A phenylalanine on a helix of the target, a DUF924 family protein, lay in the middle of the binding site, with small aliphatic side chains around it and arginines, histidines and other aromatic rings farther out. The binder was a 63-residue miniprotein of three helices.

Target sequence: ARAQQVVREGLEKGFDRQLPPVRRVFAYLVLEHAEDLPSQERAVACFRDLRDQVGGSVRKPFDDFYDYAERHHAVVARFGRFPHRNAILGRPSSEEETAFLREPGSRF

Starting binder: SPSEEKEREVGRAAEELAEALRAGSPEAVEKMRELLKKAEEVGISEEEELKAAEKIRRILSEQ

Co-folded model of the target and the binder:
């Protein structure tokens, strides 16, 4: 929560806009790992805007970052958190989360 | 070579950020700041910064 709060506060002040586009990815990756839906929505918007700014030969990696952000958003929208982190955080998985964790692509 | 050394330094910082993100560590923002500072200090190319960003995503996806 603290890490995500620091990134959110920086984005409110526009600090990401002071970075070159590629370097912004690092801040947006921190934001996209927050386990709350508003942060997820902001991360998706940020990666979308970044993808739209870049072009040519570098477009593909930024498409991938955007897709990655959408995957994070979908999981938090469904469960309110990332089930693939439950073990590392010492929190029990629900029955639905356990079933999800058996699906390919559930960990990222 | 000096260019390879700069790339390795940024690569190590990217790995640390990836591990902090994977673990849900409260240190993730500090690791992000260290990575941003290192990238600025060593002056690697935009291409090499993108490789570092892709490395983070690959590490996180390899579970």
């Amino acid at each position: 929560a603290r890490a995500q709060q620091v990134v959110r506060e920086g984005l409110e002040k526009g600090f990401d806009r002071q970075l070159p586009p590629v370097r912004r990815v690092f801040a947006y990756l921190v934001l996209e790992h927050a386990e709350d839906l508003p942060s997820q929505e902001r991360a998706v918007a940020c990666f979308r805007d970044l993808r739209d700014q870049v072009g040519g030969s570098v477009r593909k990696p930024f498409d991938d970052f955007y897709d990655y952000a959408e995957r994070h958003h979908a999981v938090v929208a469904r469960f309110g958190r990332f089930p693939h982190r439950n073990a590392i955080l010492g929190r029990p998985s629900s029955e639905e989360e356990t079933a999800f964790l058996r699906e390919p692509g559930s960990r990222f | 070579s000096p260019s390879e050394e700069k790339e390795r330094e940024v690569g190590r910082a990217a790995e640390e950020l990836a591990e902090a993100l994977r673990a849900g560590s409260p240190e993730a923002v500090e690791k992000m700041r260290e990575l941003l500072k290192k990238a600025e200090e060593v002056g690697i190319s935009e291409e090499e910064e993108l490789k570092a960003a892709e490395k983070i995503r690959r590490i996180l996806s390899e579970q």

All structures and binding effects described here were predicted by computation, and none was measured in an experiment. That phenylalanine, F26, touched both the second and third helices of the binder. Every substitution was made in the binder, on the working design, meaning the best one up to that point.

The first design carried I56→W in helix 3, where isoleucine had rested against target F26 and L29. Following this substitution, predicted binding was greatly reduced. No reliable bound arrangement emerged, perhaps because the indole was too bulky for the space beside F26. Isoleucine stayed.

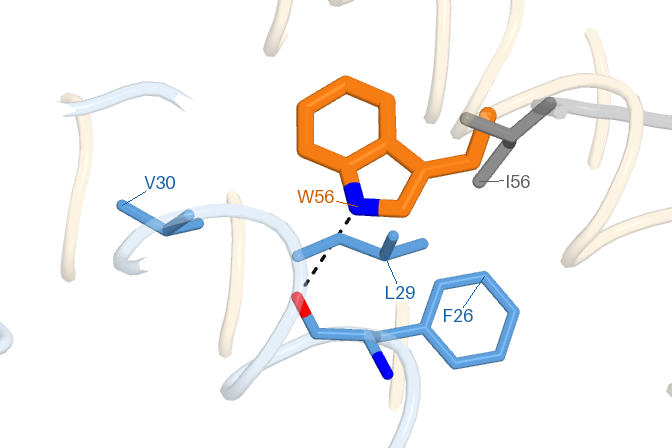
I56→W beside target F26, L29 and V30, with the old side chain in gray, the new one in orange and target residues in blue. Only one of the repeated predictions is pictured each time, with dashes for its possible hydrogen bonds; the description keeps to bonds found in a majority of the models.

E54→D shortened a helix 3 glutamate that lay against target P61 and F65. With this substitution, computed affinity fell. Aspartate only grazed F65, and the salt bridge from binder E40 to target R23 also disappeared. The extra methylene of glutamate probably helped it reach the two rings, and E54 was retained.

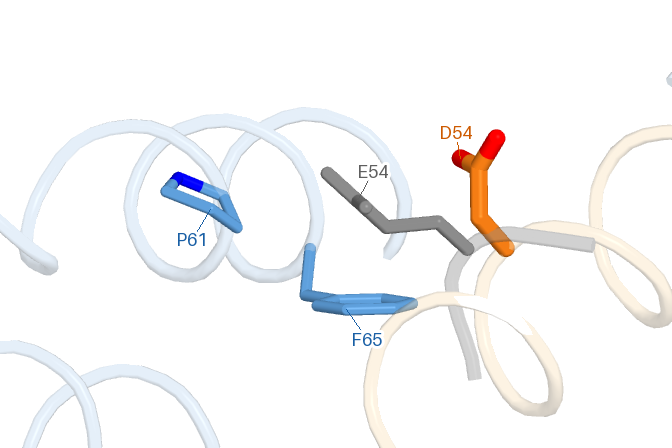
E54→D with target P61 and F65.

E49→A, also in helix 3, removed a carboxylate that formed a salt bridge with target R23. The substitution was predicted to be favorable for binding and entered the working design. Alanine nestled against target V22. Binder I44 gained a backbone hydrogen bond to R23, and binder E46 a hydrogen bond to the V22 backbone, although binder L36 and A53 lost their packing on target R23 and F26, respectively. A small side chain apparently let this end of the helix seat more closely, which outweighed the ion pair.

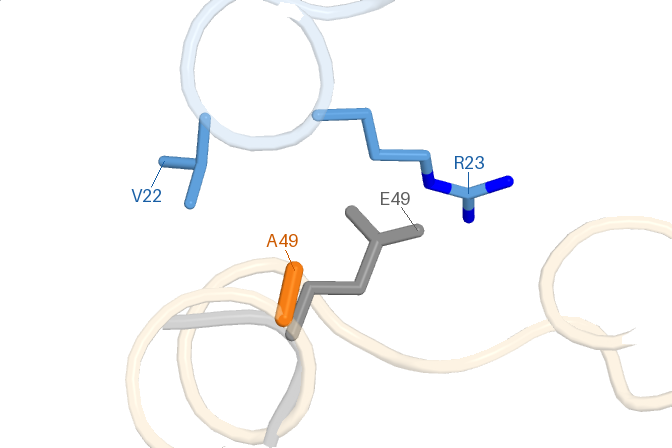
E49→A with target V22 and R23.

Near the end of helix 3, S61→R replaced a serine that only brushed target Y68, R107 and F108. In silico, affinity was about the same. Arginine leaned on Y68 but brought its charge near target R71, so added packing and repulsion may have cancelled. The working design kept serine.

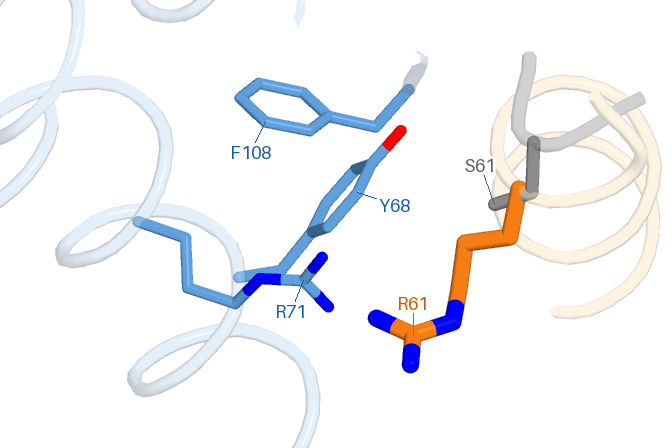
S61→R with target Y68, R71 and F108.

E40→Q neutralized the helix 2 glutamate that paired with target R23. Following the substitution, modelled binding was essentially unaltered. Glutamine found no lasting partner, and binder R57 and L60 lost their packing on target D64 and Y68, respectively. The salt bridge seemed to contribute little, as is common for ion pairs that compete with water. The substitution was not carried forward.

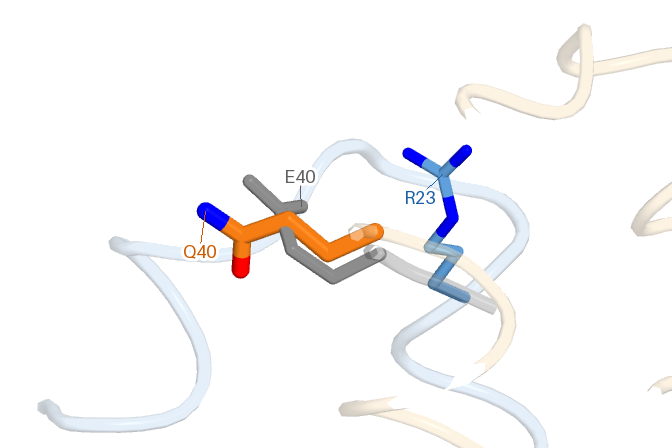
E40→Q with target R23.

A53→P altered the middle of helix 3, where alanine touched target V25 and F65. With proline there, predicted affinity fell steeply, and the binder could not be placed with confidence. Proline lacks the amide hydrogen needed for helical hydrogen bonding and likely distorted a stretch that faced the target. Alanine remained.

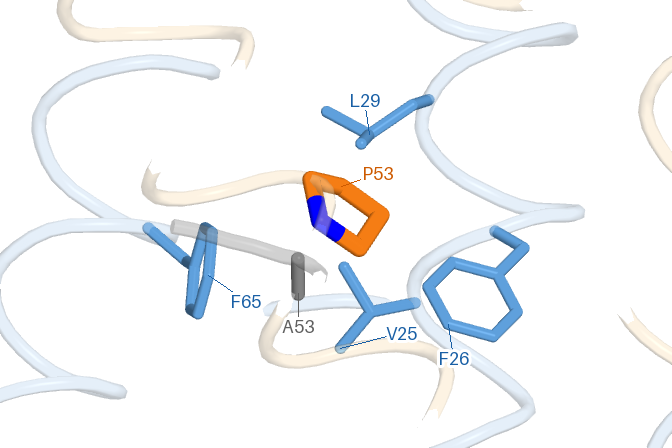
A53→P, overlaid on the earlier design's pose, with target V25, F26, L29 and F65.

In helix 1, R22→Y exchanged an arginine that made only glancing contact with target R85. The substitution was computed to be favorable for binding and joined A49 in the working design. Tyrosine packed against target H84 and I88, with backbone hydrogen bonds to H84 and R85, while binder L60 gained contact with target H33. The ring appeared to fit this patch, and removing a positive charge near R85 may also have helped.

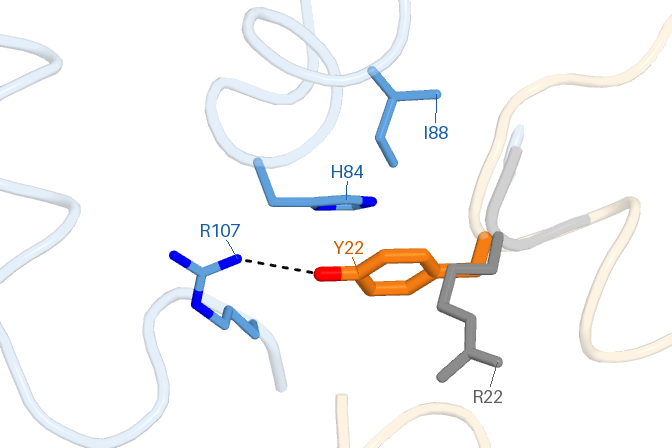
R22→Y with target H84, I88 and R107.

A49→Q put a longer, polar side chain in place of the alanine lying against target V22. In silico, this lowered affinity sharply. Glutamine packed against target R23 and hydrogen-bonded to it, and binder L36 and A53 regained their earlier contacts. However, binder I44 lost its bond to R23, and binder E46 lost its hold on V22. Glutamine thus resembled the original glutamate, suggesting that length was the difficulty even without charge. A49 was kept.

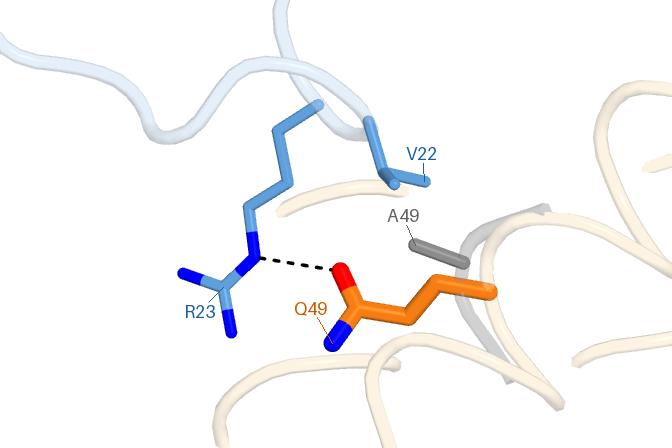
A49→Q with target V22 and R23.

L21→T changed a helix 1 leucine that spanned target L29, V30 and H33 and made a backbone hydrogen bond to target R85. Following this substitution, predicted binding was reduced. Threonine preserved the H33 contact and the hydrogen bond but seemed too short and polar to cover L29 and V30. Other contacts shifted too, including loss of the bond from binder Y22 to target H84. Leucine stayed.

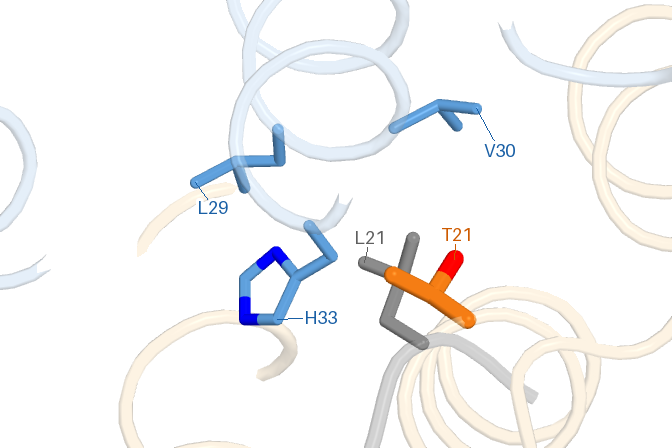
L21→T with target L29, V30 and H33.

M32→W enlarged the helix 2 residue that sat among target V7, F26, A27 and V30. With tryptophan, computed affinity fell a long way, and methionine was retained. The indole touched the same residues, while binder L36 lost target L19 and binder A53 gained F26. These contacts did not explain so large a loss, though a rigid ring may have fitted less comfortably than a flexible chain.

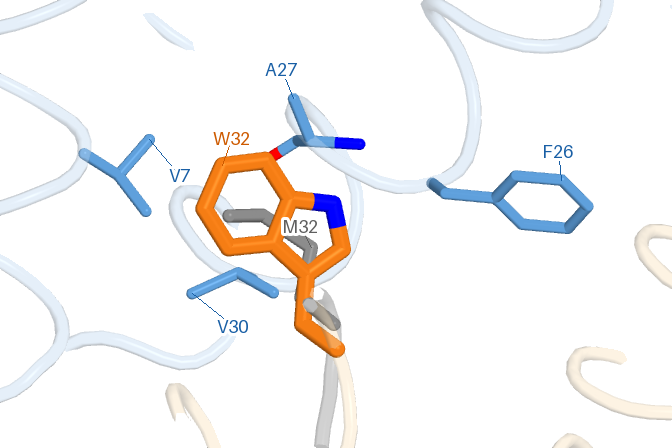
M32→W with target V7, F26, A27 and V30.

Late in helix 3, L60→T replaced a leucine that touched target H33 and Y68. The substitution was predicted to be roughly neutral for binding. Threonine held H33 and gave up Y68, which suggested that this contact with the tyrosine was dispensable. The working design was unchanged.

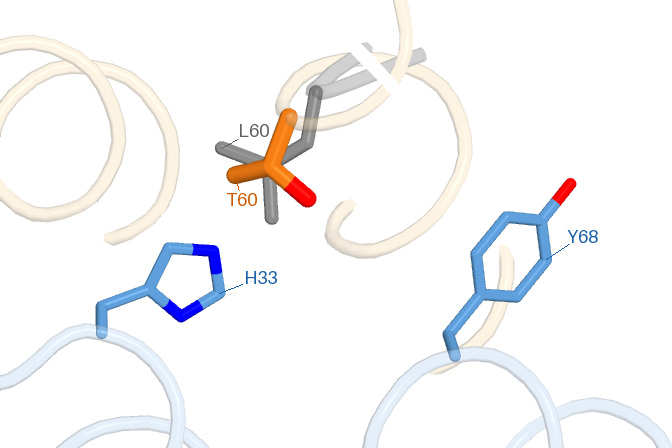
L60→T with target H33 and Y68.

Y22→L put an aliphatic side chain where the helix 1 tyrosine met target H84, R85 and I88. In silico, it lowered affinity. Leucine merely skimmed R85 and I88, the backbone hydrogen bonds were gone, and binder L60 left target Y68. Hydrophobicity alone seemed insufficient; the tyrosine ring probably helped position the backbone for bonding. Y22 remained.

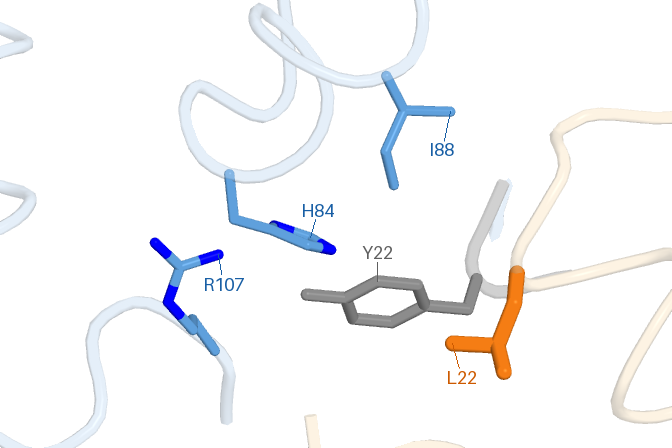
Y22→L with target H84, I88 and R107.

At the start of helix 3, E46→D shortened a glutamate that lay against target V22 and hydrogen-bonded to its backbone. Following the substitution, expected binding was practically unaltered. Aspartate maintained the packing without the hydrogen bond, so that bond was probably worth little by itself. Glutamate was left in place.

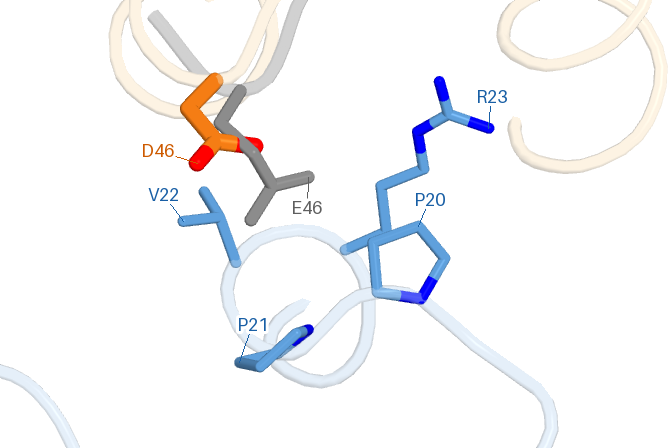
E46→D with target P20, P21, V22 and R23.

R57→Y replaced a helix 3 arginine that formed a salt bridge with target D64 and lay along target F65 and Y68. With tyrosine, predicted affinity rose, and this became the working design. The ring kept F65 and Y68 and also reached target L29. An aromatic side chain apparently suited this largely nonpolar surface well enough to offset losing both the salt bridge and the contacts of binder A53 with target V25 and F65.

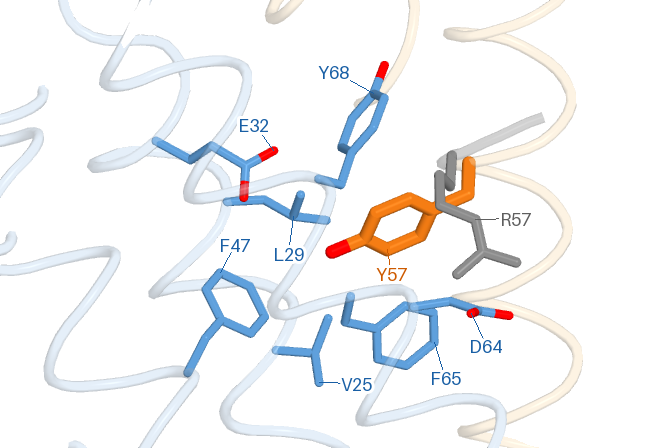
R57→Y with target V25, L29, E32, F47, D64, F65 and Y68.

L50→P changed the helix 3 leucine that sat among target V22, P61, F62 and F65. The substitution was modelled as strongly unfavorable for binding and was set aside. No dependable complex was obtained. Proline presumably removed much of the hydrophobic packing and disturbed the helix as well.

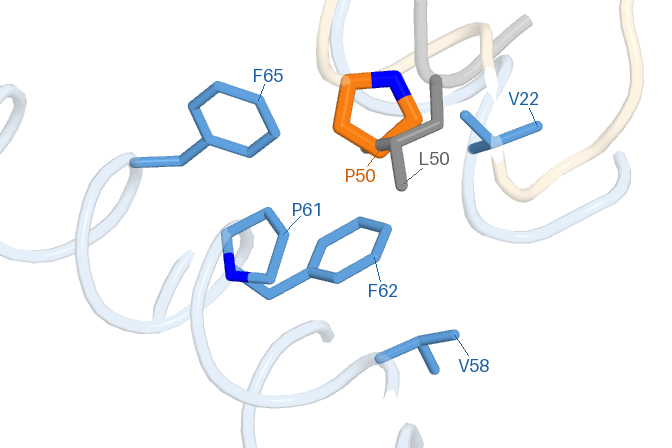
L50→P with target V22, V58, P61, F62 and F65.

L50→Y offered the same target cluster of V22, P61, F62 and F65 an aromatic ring instead of leucine. In silico, affinity dropped greatly. The binder adopted a different pose, with tyrosine against target L29 and H33 and hydrogen-bonded to the latter. The original pocket probably could not accommodate the larger ring, and leucine stayed.

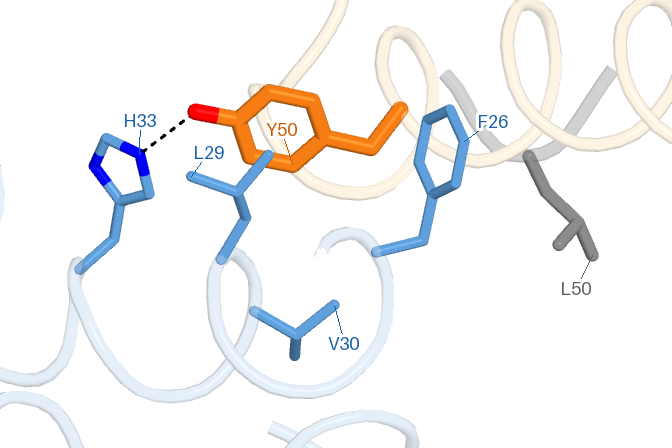
L50→Y, with the earlier binder overlaid on the variant's pose, near target F26, L29, V30 and H33.

L50→E introduced a carboxylate in place of that leucine and its nonpolar contacts. Following this substitution, predicted binding was severely reduced, and no convincing pose was found. Burying a charge among valine, proline and phenylalanines was likely too costly. The pocket seemed to need both the size and the nonpolar character of L50, which was kept.

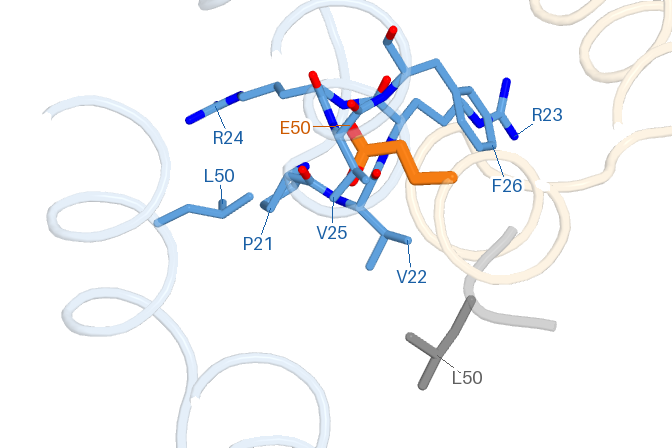
Binder L50→E, overlaid on the earlier design's pose, with target P21, V22, R23, R24, V25, F26 and the target's own L50.

M32→Q placed an amide of similar length where methionine touched target V7, F26, A27 and V30. With glutamine, computed affinity fell sharply. The binder lay differently, and Q32 met target L29 instead. Together with the tryptophan design, this suggested that the patch required a side chain both slender and nonpolar. Methionine remained.

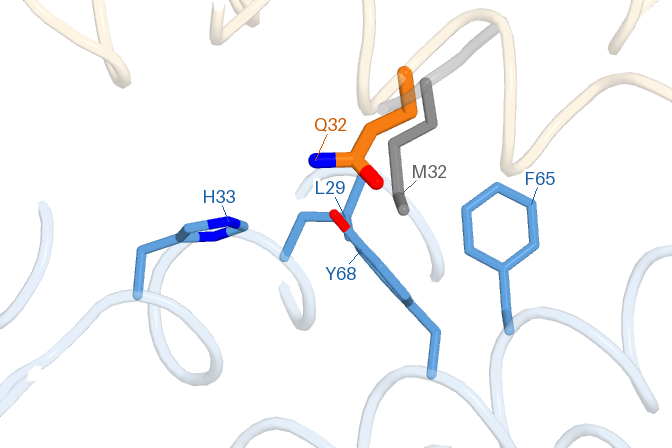
M32→Q, with the earlier binder overlaid on the variant's pose, near target L29, H33, F65 and Y68.

Y22→W enlarged the helix 1 residue that rested on target H84 and I88 and made backbone hydrogen bonds to H84 and R85. The substitution was predicted to be highly unfavorable for binding and was not adopted. Tryptophan made no persistent contact with the target. Since arginine and leucine had also fared worse than tyrosine, the particular size and shape of the phenol ring probably mattered.

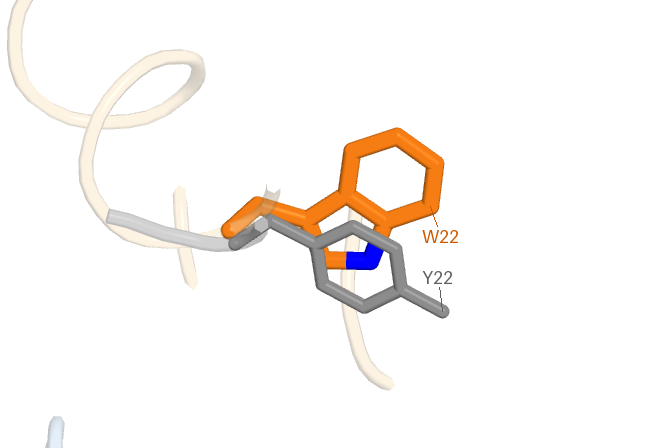
Y22→W, with the earlier binder overlaid on the variant's pose.

The best design overall combined E49→A, R22→Y and R57→Y. It was predicted to bind far better than the starting binder, and its interface was modelled with confidence.

Final binder: SPSEEKEREVGRAAEELAEALYAGSPEAVEKMRELLKKAEEVGISEEEALKAAEKIYRILSEQ

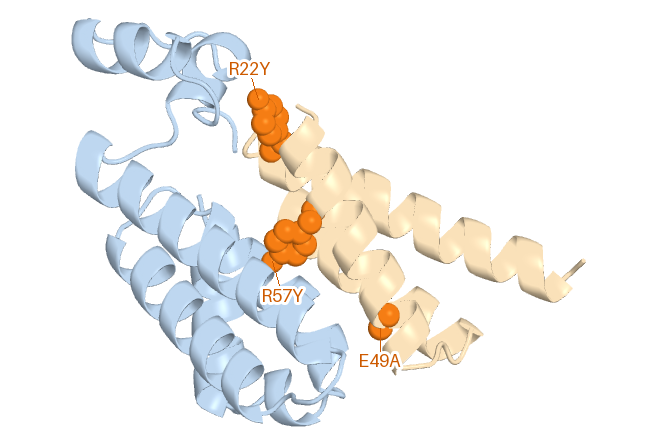
The final complex, with the target in pale blue, the binder in pale orange and the side chains from R22→Y, E49→A and R57→Y as orange spheres.

The predictions favored a closely fitted hydrophobic center, with binder M32, L35, L36, A52 and I56 gathered around target F26, and binder L50 set among target V22, P61, F62 and F65. Among the residues tried, methionine suited binder position 32, leucine positions 21 and 50, and isoleucine position 56. Tyrosine was preferred at 22, against target H84 and I88, and at 57, against target L29, F65 and Y68. Position 49 did best with a small alanine beside target V22, and position 54 with the reach of glutamate. Positions 40, 46, 60 and 61 each tolerated the one substitution tested.

The predictions disfavored proline in the binding face of helix 3, tryptophan at 22, 32 or 56, tyrosine at 50, polar side chains at 21, 32 or 50, and long ones at 49. Salt bridges were not worth protecting for their own sake: those from binder positions 40, 49 and 57 could each be given up with no loss of predicted affinity.